Biochemist: An arginine on one of the target's strands sits beside a tyrosine and faces the binder's third helix. The target is a carboxypeptidase regulatory-like domain-containing protein from Planctomycetales, and the binder is an 87-residue helical miniprotein.

Target: MLAVALLLALGCGENMPVGDRVPTVPVKGQLLVDGEPAAAVKVQCVRNSGPQDGLPGSGAFTDEEGRFAVSTFVSGDGVPTGAYRVTFFWGQYNLMNGRYVGPDKLEGKYSDPDESKITFTVEDQGKPVDLGTIELSTK

Starting binder: SKERRLRMAFEEMYELFGEYLKKGKVSYKELFLQAQNILERHGIEGDEILDDLRDVFELIEKGGDYEEFKRLMNKIYKKYAKKYEKQ

Backbone model:
Amino acid sequence: MLAVALLLALGCGENMPVGDRVPTVPVKGQLLVDGEPAAAVKVQCVRNSGPQDGLPGSGAFTDEEGRFAVSTFVSGDGVPTGAYRVTFFWGQYNLMNGRYVGPDKLEGKYSDPDESKITFTVEDQGKPVDLGTIELSTK
Amino acid sequence: SKERRLRMAFEEMYELFGEYLKKGKVSYKELFLQAQNILERHGIEGDEILDDLRDVFELIEKGGDYEEFKRLMNKIYKKYAKKYEKQ
């Protein structure tokens, strides 16, 4: 029952976690801010129905080309079935203490799920979702 | 439960960081951001855990031993699993 034993199940045999996961559908995209790729942007996919007890949130950080693949249970697995609103927070990595902190370079324009204009829906066993190129503005 | 969320978060980190250790060529910053994302998604307050994970990030960045990686990760997990058992 130690975490080490659970890690040994990786990629060997039929070791699907039960009771803790639900099926997911991959979700990806690319983020530009003011026309340029934006790295280290925190992307969150917020369920319209609210948090589901026992399930993690869904999100990602953008890479150096602004690309992201959403994770819920494991890297890149996407999101469970549902309707989602996407939010963005663009902090900075503080080299002094190794923290990712605000203030949000987007000044809160895209961090409120109730104001989000980026939405998508995932169906059970649906096709992967490609949100394409998302263009945000600091202006 | 909090303990269940912690277990799930550490399972995800074990898988991801184990792959980084095998592949190499990953920065401390990337490891930190991935760990923060995982902890936040699982609803885990991450400040203390992220501090403890610095030794793991340093090991991975320099391409260290996989057995030492497992030992460090397990040590950290046990520390916080014990803490959350009291809740």
């Amino acid at each position: 029952m130690l975490a080490v034993a659970l890690l040994l199940a990786l990629g060997c045999g039929e070791n699907m976690p039960v009771g803790d996961r639900v099926p997911t559908v991959p979700v990806k995209g690319q983020l530009l801010v003011d026309g340029e790729p934006a790295a280290a942007v925190k992307v969150q996919c917020v369920r319209n129905s609210g948090p589901q007890d026992g399930l993690p949130g869904s999100g990602a950080f953008t890479d150096e080309e602004g690309r992201f693949a959403v994770s819920t249970f494991v890297s890149g697995d996407g999101v469970p079935t549902g309707a989602y609103r996407v939010t963005f927070f663009w902090g900075q990595y503080n080299l002094m203490n190794g923290r990712y902190v605000g203030p949000d370079k987007l000044e809160g324009k895209y961090s409120d799920p109730d104001e989000s204009k980026i939405t998508f829906t995932v169906e059970d066993q649906g096709k992967p979702v490609d949100l394409g190129t998302i263009e945000l503005s600091t202006k | 439960s909090k303990e269940r969320r912690l277990r799930m978060a550490f399972e995800e980190m074990y898988e991801l960081f184990g792959e980084y250790l095998k592949k190499g060529k990953v920065s401390y910053k990337e490891l930190f951001l991935q760990a923060q994302n995982i902890l936040e998604r699982h609803g885990i307050e991450g400040d203390e855990i992220l501090d403890d994970l610095r030794d793991v990030f340093e090991l991975i960045e320099k391409g260290g031993d996989y057995e030492e990686f497992k030992r460090l990760m397990n040590k950290i997990y046990k520390k916080y699993a014990k803490k959350y058992e009291k809740q």

Structural biologist: Every structure and binding effect here is computed, not measured. Each step is compared with the parent, the best design so far.

Biochemist: What comes of Lys29Ile with Leu33Asp in the binder's second helix?

Structural biologist: Lys29 rests on target Tyr93, and Leu33 on target Phe61 and Tyr100. The pair is predicted to weaken binding greatly, leaving no reliable placement. A charge among aromatic rings is probably costly, though either substitution could be responsible.

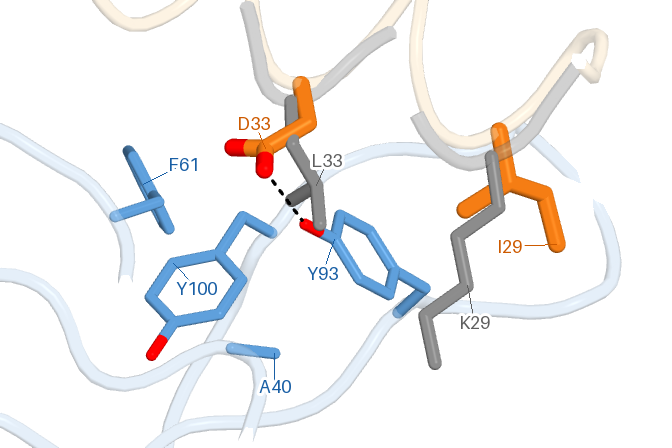
Lys29Ile and Leu33Asp near target Phe61, Tyr93 and Tyr100, with old side chains gray, new ones orange and target residues blue. Throughout, dashed lines are the polar contacts of just the one model drawn; the discussion ignores those that don't recur across predictions.

Biochemist: And Glu12Asp with Leu16Met, in the first helix?

Structural biologist: Glu12 lies against target Phe73 and Val74, while Leu16 grazes target Ser75. Predicted binding is reduced, and the pose is uncertain. Aspartate may be too short for that loop, but its effect isn't isolated.

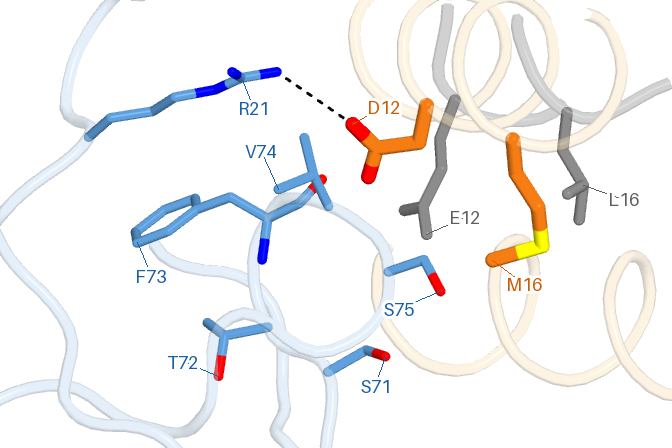
Glu12Asp and Leu16Met near target Phe73, Val74 and Ser75.

Biochemist: What about Arg41Leu?

Structural biologist: Binder Arg41, in the second helix, lies along target Gly57, Ser58, Gly59 and Ser71. It hydrogen-bonds to the backbone of target Thr72, and its own backbone bonds to Gly57. Leucine is expected to hurt badly. No dependable pose emerges, plausibly because leucine lacks arginine's reach and side-chain donors.

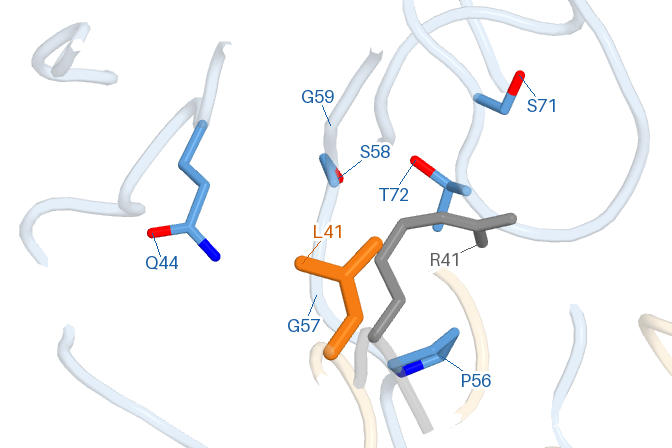
Arg41Leu beside target Gly57, Ser58, Ser71 and Thr72.

Biochemist: Tyrosine can donate a hydrogen bond. How does Arg41Tyr fare?

Structural biologist: It replaces the same contacts around target Gly57 and Thr72, and is predicted to impair binding severely. The binder finds no convincing position. A rigid ring presumably cannot follow the loops as arginine does.

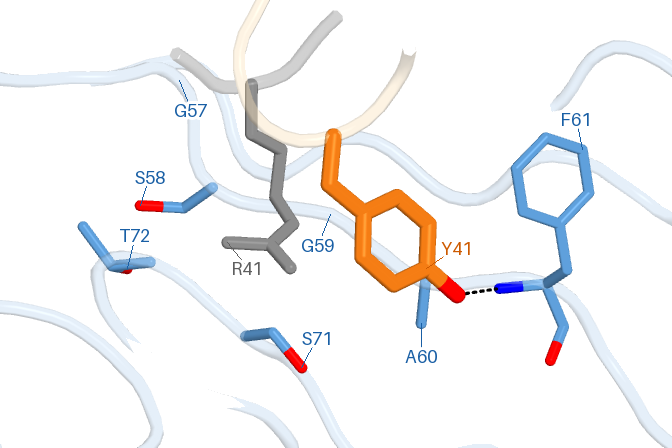
Arg41Tyr beside target Gly57, Gly59, Ser71 and Thr72.

Biochemist: Glu11Gln together with Glu12Met?

Structural biologist: Binder Glu11 brushes target Leu6 and Leu7, and Glu12 meets Phe73 and Val74. Predicted binding is sharply reduced. Two negative charges disappear, but without a trustworthy pose the cause stays open.

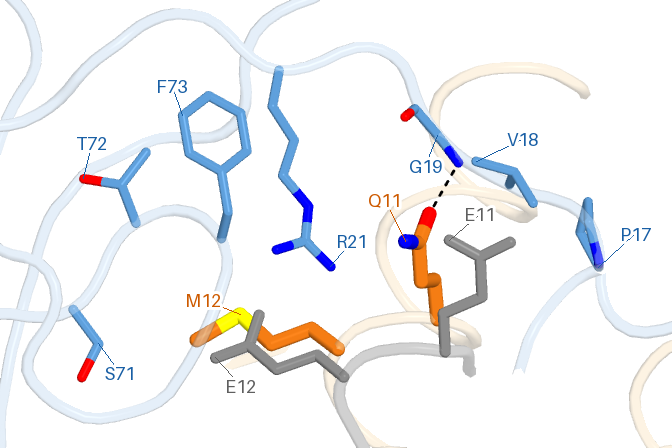
Glu11Gln and Glu12Met near target Arg21, Thr72 and Phe73.

Biochemist: What happens with Met8Lys and Arg41Ala?

Structural biologist: Binder Met8 touches target Asp20 and Phe73, and Arg41 bonds to Thr72. Together they are predicted to weaken binding greatly, with no settled arrangement. Losing the arginine could suffice, so little can be said about lysine.

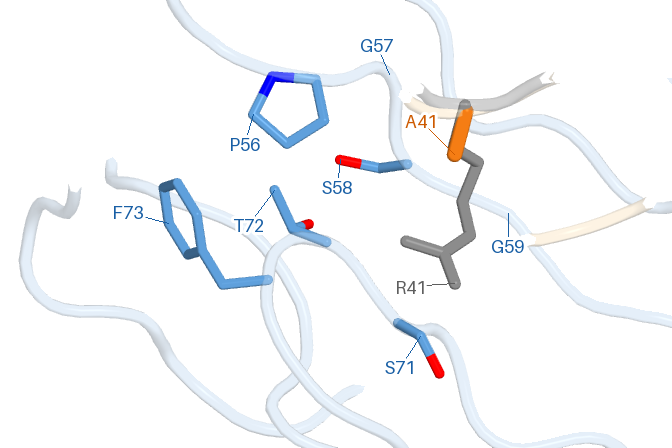
Arg41Ala, overlaid on the parent's pose, near target Gly57, Ser71 and Thr72.

Biochemist: And Tyr14Phe?

Structural biologist: Binder Tyr14 leans on Leu7 in a target helix. Predicted binding is essentially unchanged, and the parent stays. Phenylalanine keeps that contact, suggesting the hydroxyl adds little.

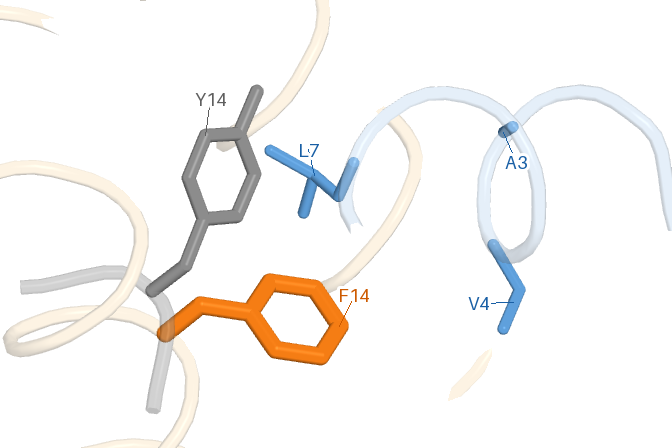
Tyr14Phe near target Ala3, Val4 and Leu7.

Biochemist: What does Glu12Met do alone?

Structural biologist: Glu12 again starts against target Phe73 and Val74. The substitution is expected to hurt. Methionine keeps those contacts, but the binder shifts: its Phe32 leaves target Arg99, while its Gln36, Arg41 and Asp47 gain hydrogen bonds. These contacts don't readily explain the loss.

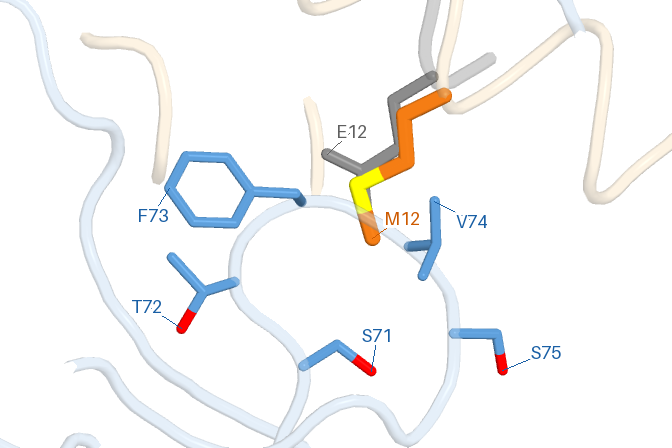
Glu12Met beside target Phe73 and Val74.

Biochemist: How about Glu15Leu with Arg41Leu?

Structural biologist: Binder Glu15 only skims target Val74, whereas Arg41 spans the loops around Gly57 and Thr72. Predicted binding is heavily reduced, with no credible pose. This resembles Arg41Leu alone, so the added leucine offers no evident rescue.

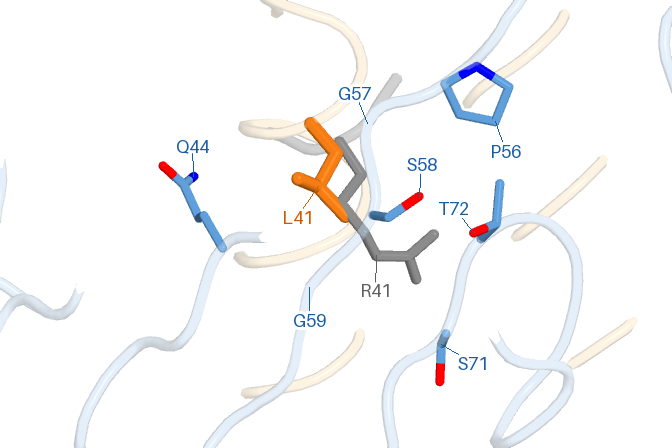
Arg41Leu near target Pro56, Gly57, Ser71 and Thr72.

Biochemist: And Glu15Asn with Phe32Tyr?

Structural biologist: Glu15 has that faint Val74 contact, and binder Phe32 sits against target Tyr93, Gly98 and Arg99. The pair is predicted to strengthen binding, and becomes the parent. Tyr32 keeps those neighbors, reaches target Tyr100 and hydrogen-bonds to its backbone, while Asn15 makes no lasting contact. The binder shifts, drawing its Met8 and Glu12 off target Phe73. The new bond may help, but neither substitution is tested alone.

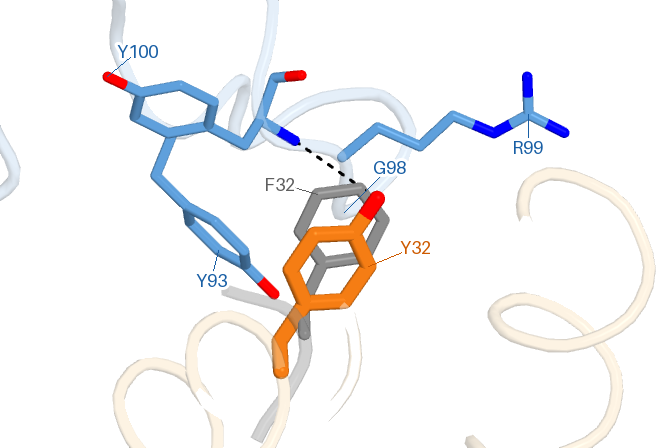
Phe32Tyr among target Tyr93, Gly98, Arg99 and Tyr100.

Biochemist: What does the charge reversal Lys22Asp do?

Structural biologist: Binder Lys22, in the first helix, has no persistent target contact. Predicted binding is about the same, so the parent is kept. Aspartate makes none either, which probably explains the indifference.

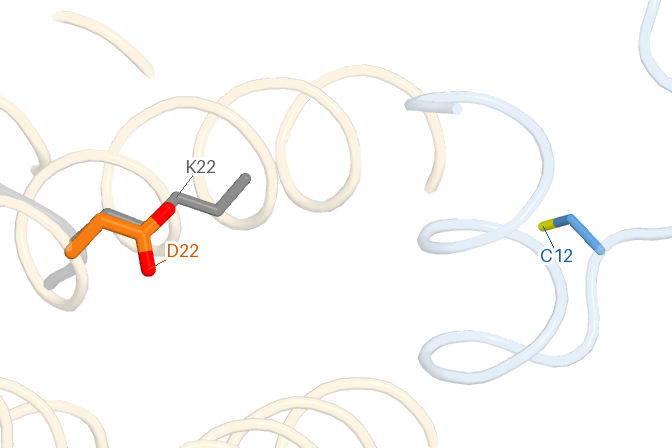
Lys22Asp with target Cys12.

Biochemist: Glu12Ile with Lys78Gln?

Structural biologist: Binder Glu12 now rests on target Val74, and Lys78, in the fourth helix, has no stable contact. The combination is predicted to impair binding severely, and the pose is unresolved. Position 12 is the likelier cause, since every variant replacing that glutamate fares worse.

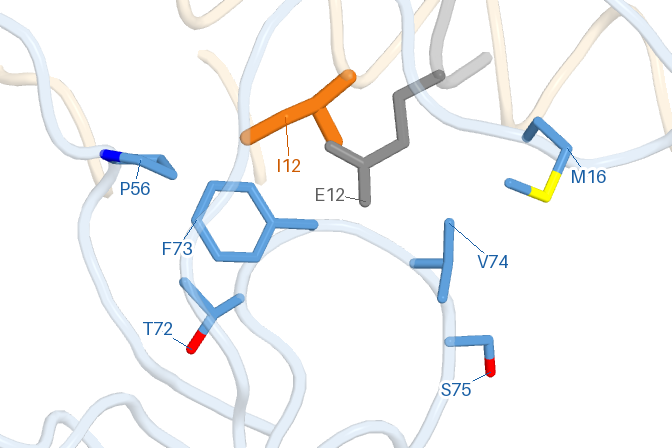
Glu12Ile near target Phe73, Val74 and Ser75.

Biochemist: What about Arg54Ile, in the third helix?

Structural biologist: In this parent, binder Arg54 just grazes target Asn97. Predicted binding is reduced. Isoleucine loses that touch, although binder Leu33 gains target Ala40. Such small contact changes leave the decline unexplained.

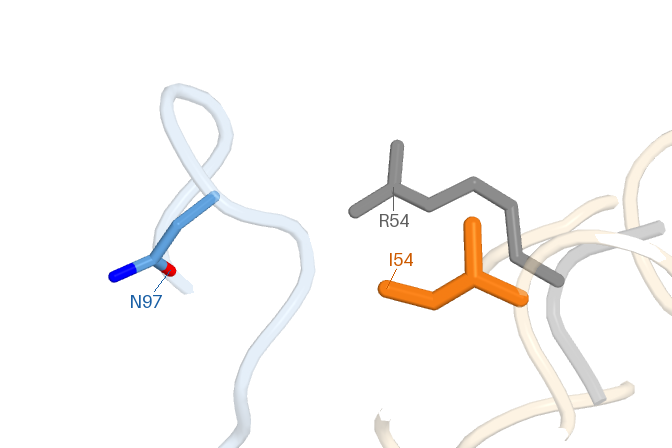
Arg54Ile near target Asn97.

Biochemist: And Leu33Phe with Arg54Leu?

Structural biologist: Binder Leu33 nestles against target Phe61 and Tyr100, and Arg54 brushes Asn97. This is expected to hurt greatly, and no reliable complex forms in the model. Phenylalanine may crowd the rings, though position 54 could contribute too.

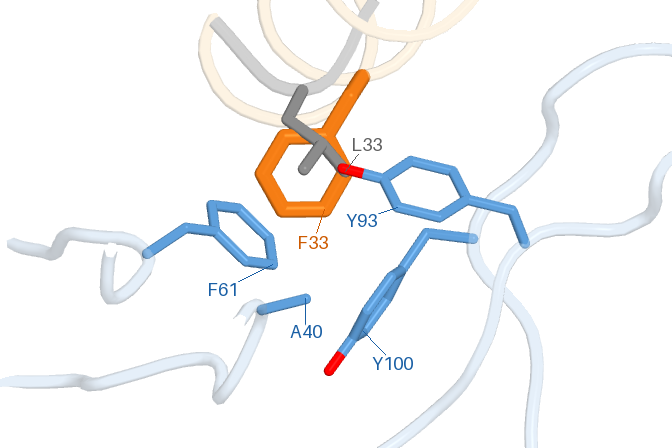
Leu33Phe near target Ala40, Phe61, Tyr93 and Tyr100.

Biochemist: How do Tyr32Met and Arg54Ser fare?

Structural biologist: Binder Tyr32 contacts target Tyr93, Gly98, Arg99 and Tyr100, bonding to the last one's backbone, and Arg54 skims Asn97. Predicted binding is roughly unchanged, and the parent stands. Met32 keeps only Arg99, and Ser54 has no steady partner. The binder moves, returning its Met8 and Glu12 to target Phe73, which may compensate. Neither Tyr32 nor Arg54 appears indispensable.

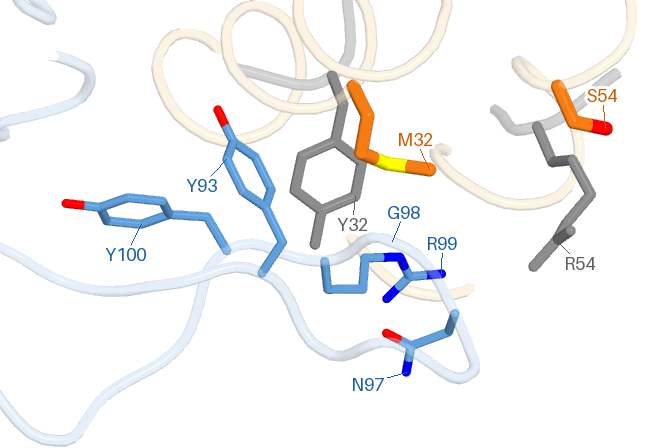
Tyr32Met and Arg54Ser near target Tyr93, Asn97, Arg99 and Tyr100.

Biochemist: What about Lys29Arg?

Structural biologist: Binder Lys29 lies on target Tyr93. Predicted binding is improved, making this the parent. Arginine keeps Tyr93 and hydrogen-bonds to the backbone of target Gly98. Binder Leu33 gains target Ala40, while Tyr32 loses its packing against Tyr100. The longer reach and extra donors of arginine probably suit this edge.

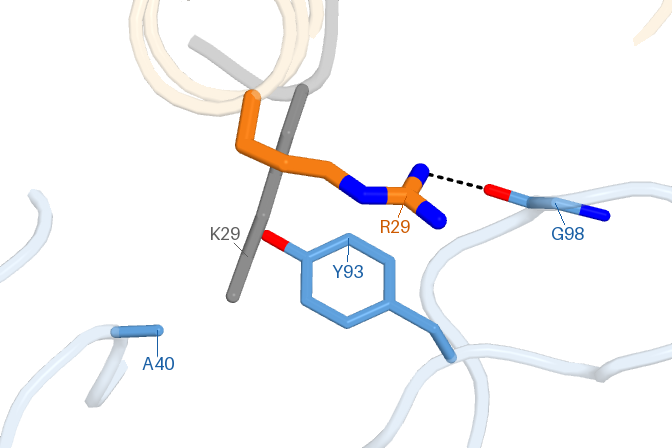
Lys29Arg near target Ala40, Tyr93 and Gly98.

Biochemist: And Met8Ile with Asp47Glu?

Structural biologist: Binder Met8 has no lasting target contact in this parent, and Asp47, in the third helix, lies against target Arg99 in a salt bridge. The pair is predicted to improve binding and is carried forward. The pose shifts, with Glu47 keeping the bridge and Ile8 still unengaged. Glutamate's length might ease the pairing, but the contacts don't show which substitution matters.

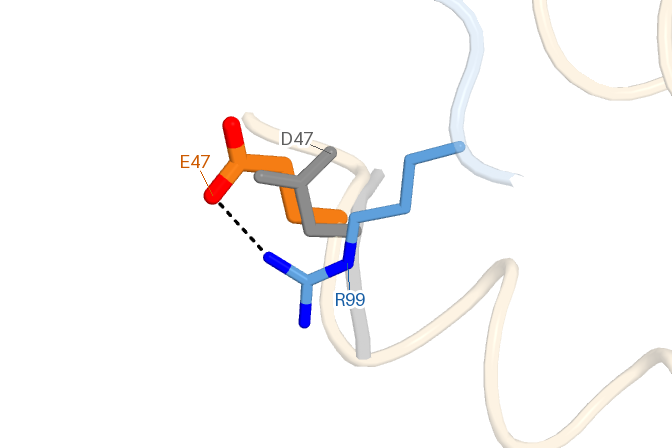
Asp47Glu beside target Arg99.

Biochemist: Which design is best overall?

Structural biologist: That one, carrying Met8Ile, Glu15Asn, Lys29Arg, Phe32Tyr and Asp47Glu. Its predicted binding is greatly improved over the start, and its interface is modelled with confidence.

Final binder: SKERRLRIAFEEMYNLFGEYLKKGKVSYRELYLQAQNILERHGIEGEEILDDLRDVFELIEKGGDYEEFKRLMNKIYKKYAKKYEKQ

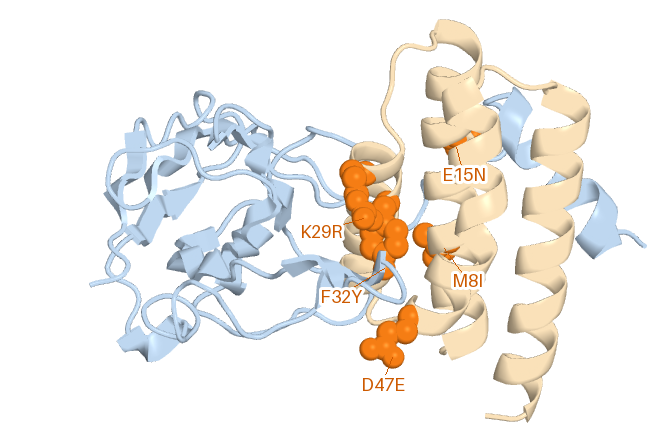
The final complex, with the target pale blue, the binder pale orange and side chains that differ from the start as orange spheres.

Biochemist: So what does this target want from a binder?

Structural biologist: The predictions favor an interface centered on the second helix. They call for Arg41 along the target's Gly57 and Thr72 loops, and a moderately sized hydrophobe, Leu33, against target Ala40, Phe61 and Tyr100. Arginine is preferred at binder position 29, on target Tyr93, and tyrosine suits position 32 beside target Arg99, with methionine apparently tolerated. Their hydrogen bonds to the target backbone don't persist in the final model, so neither bond looks essential.

Complementary charges surround this center. Binder Glu47 and Asp51 pair with target Arg99, Glu40 with target Lys42, and Arg4 with target Asp20, though of these binder positions only 47 is varied.

The predictions argue against replacing binder Arg41 or Glu12, and against isoleucine at 54. They also disfavor aspartate or phenylalanine at 33, less certainly, because both come with other substitutions. Binder positions 14 and 22 accept the changes tried.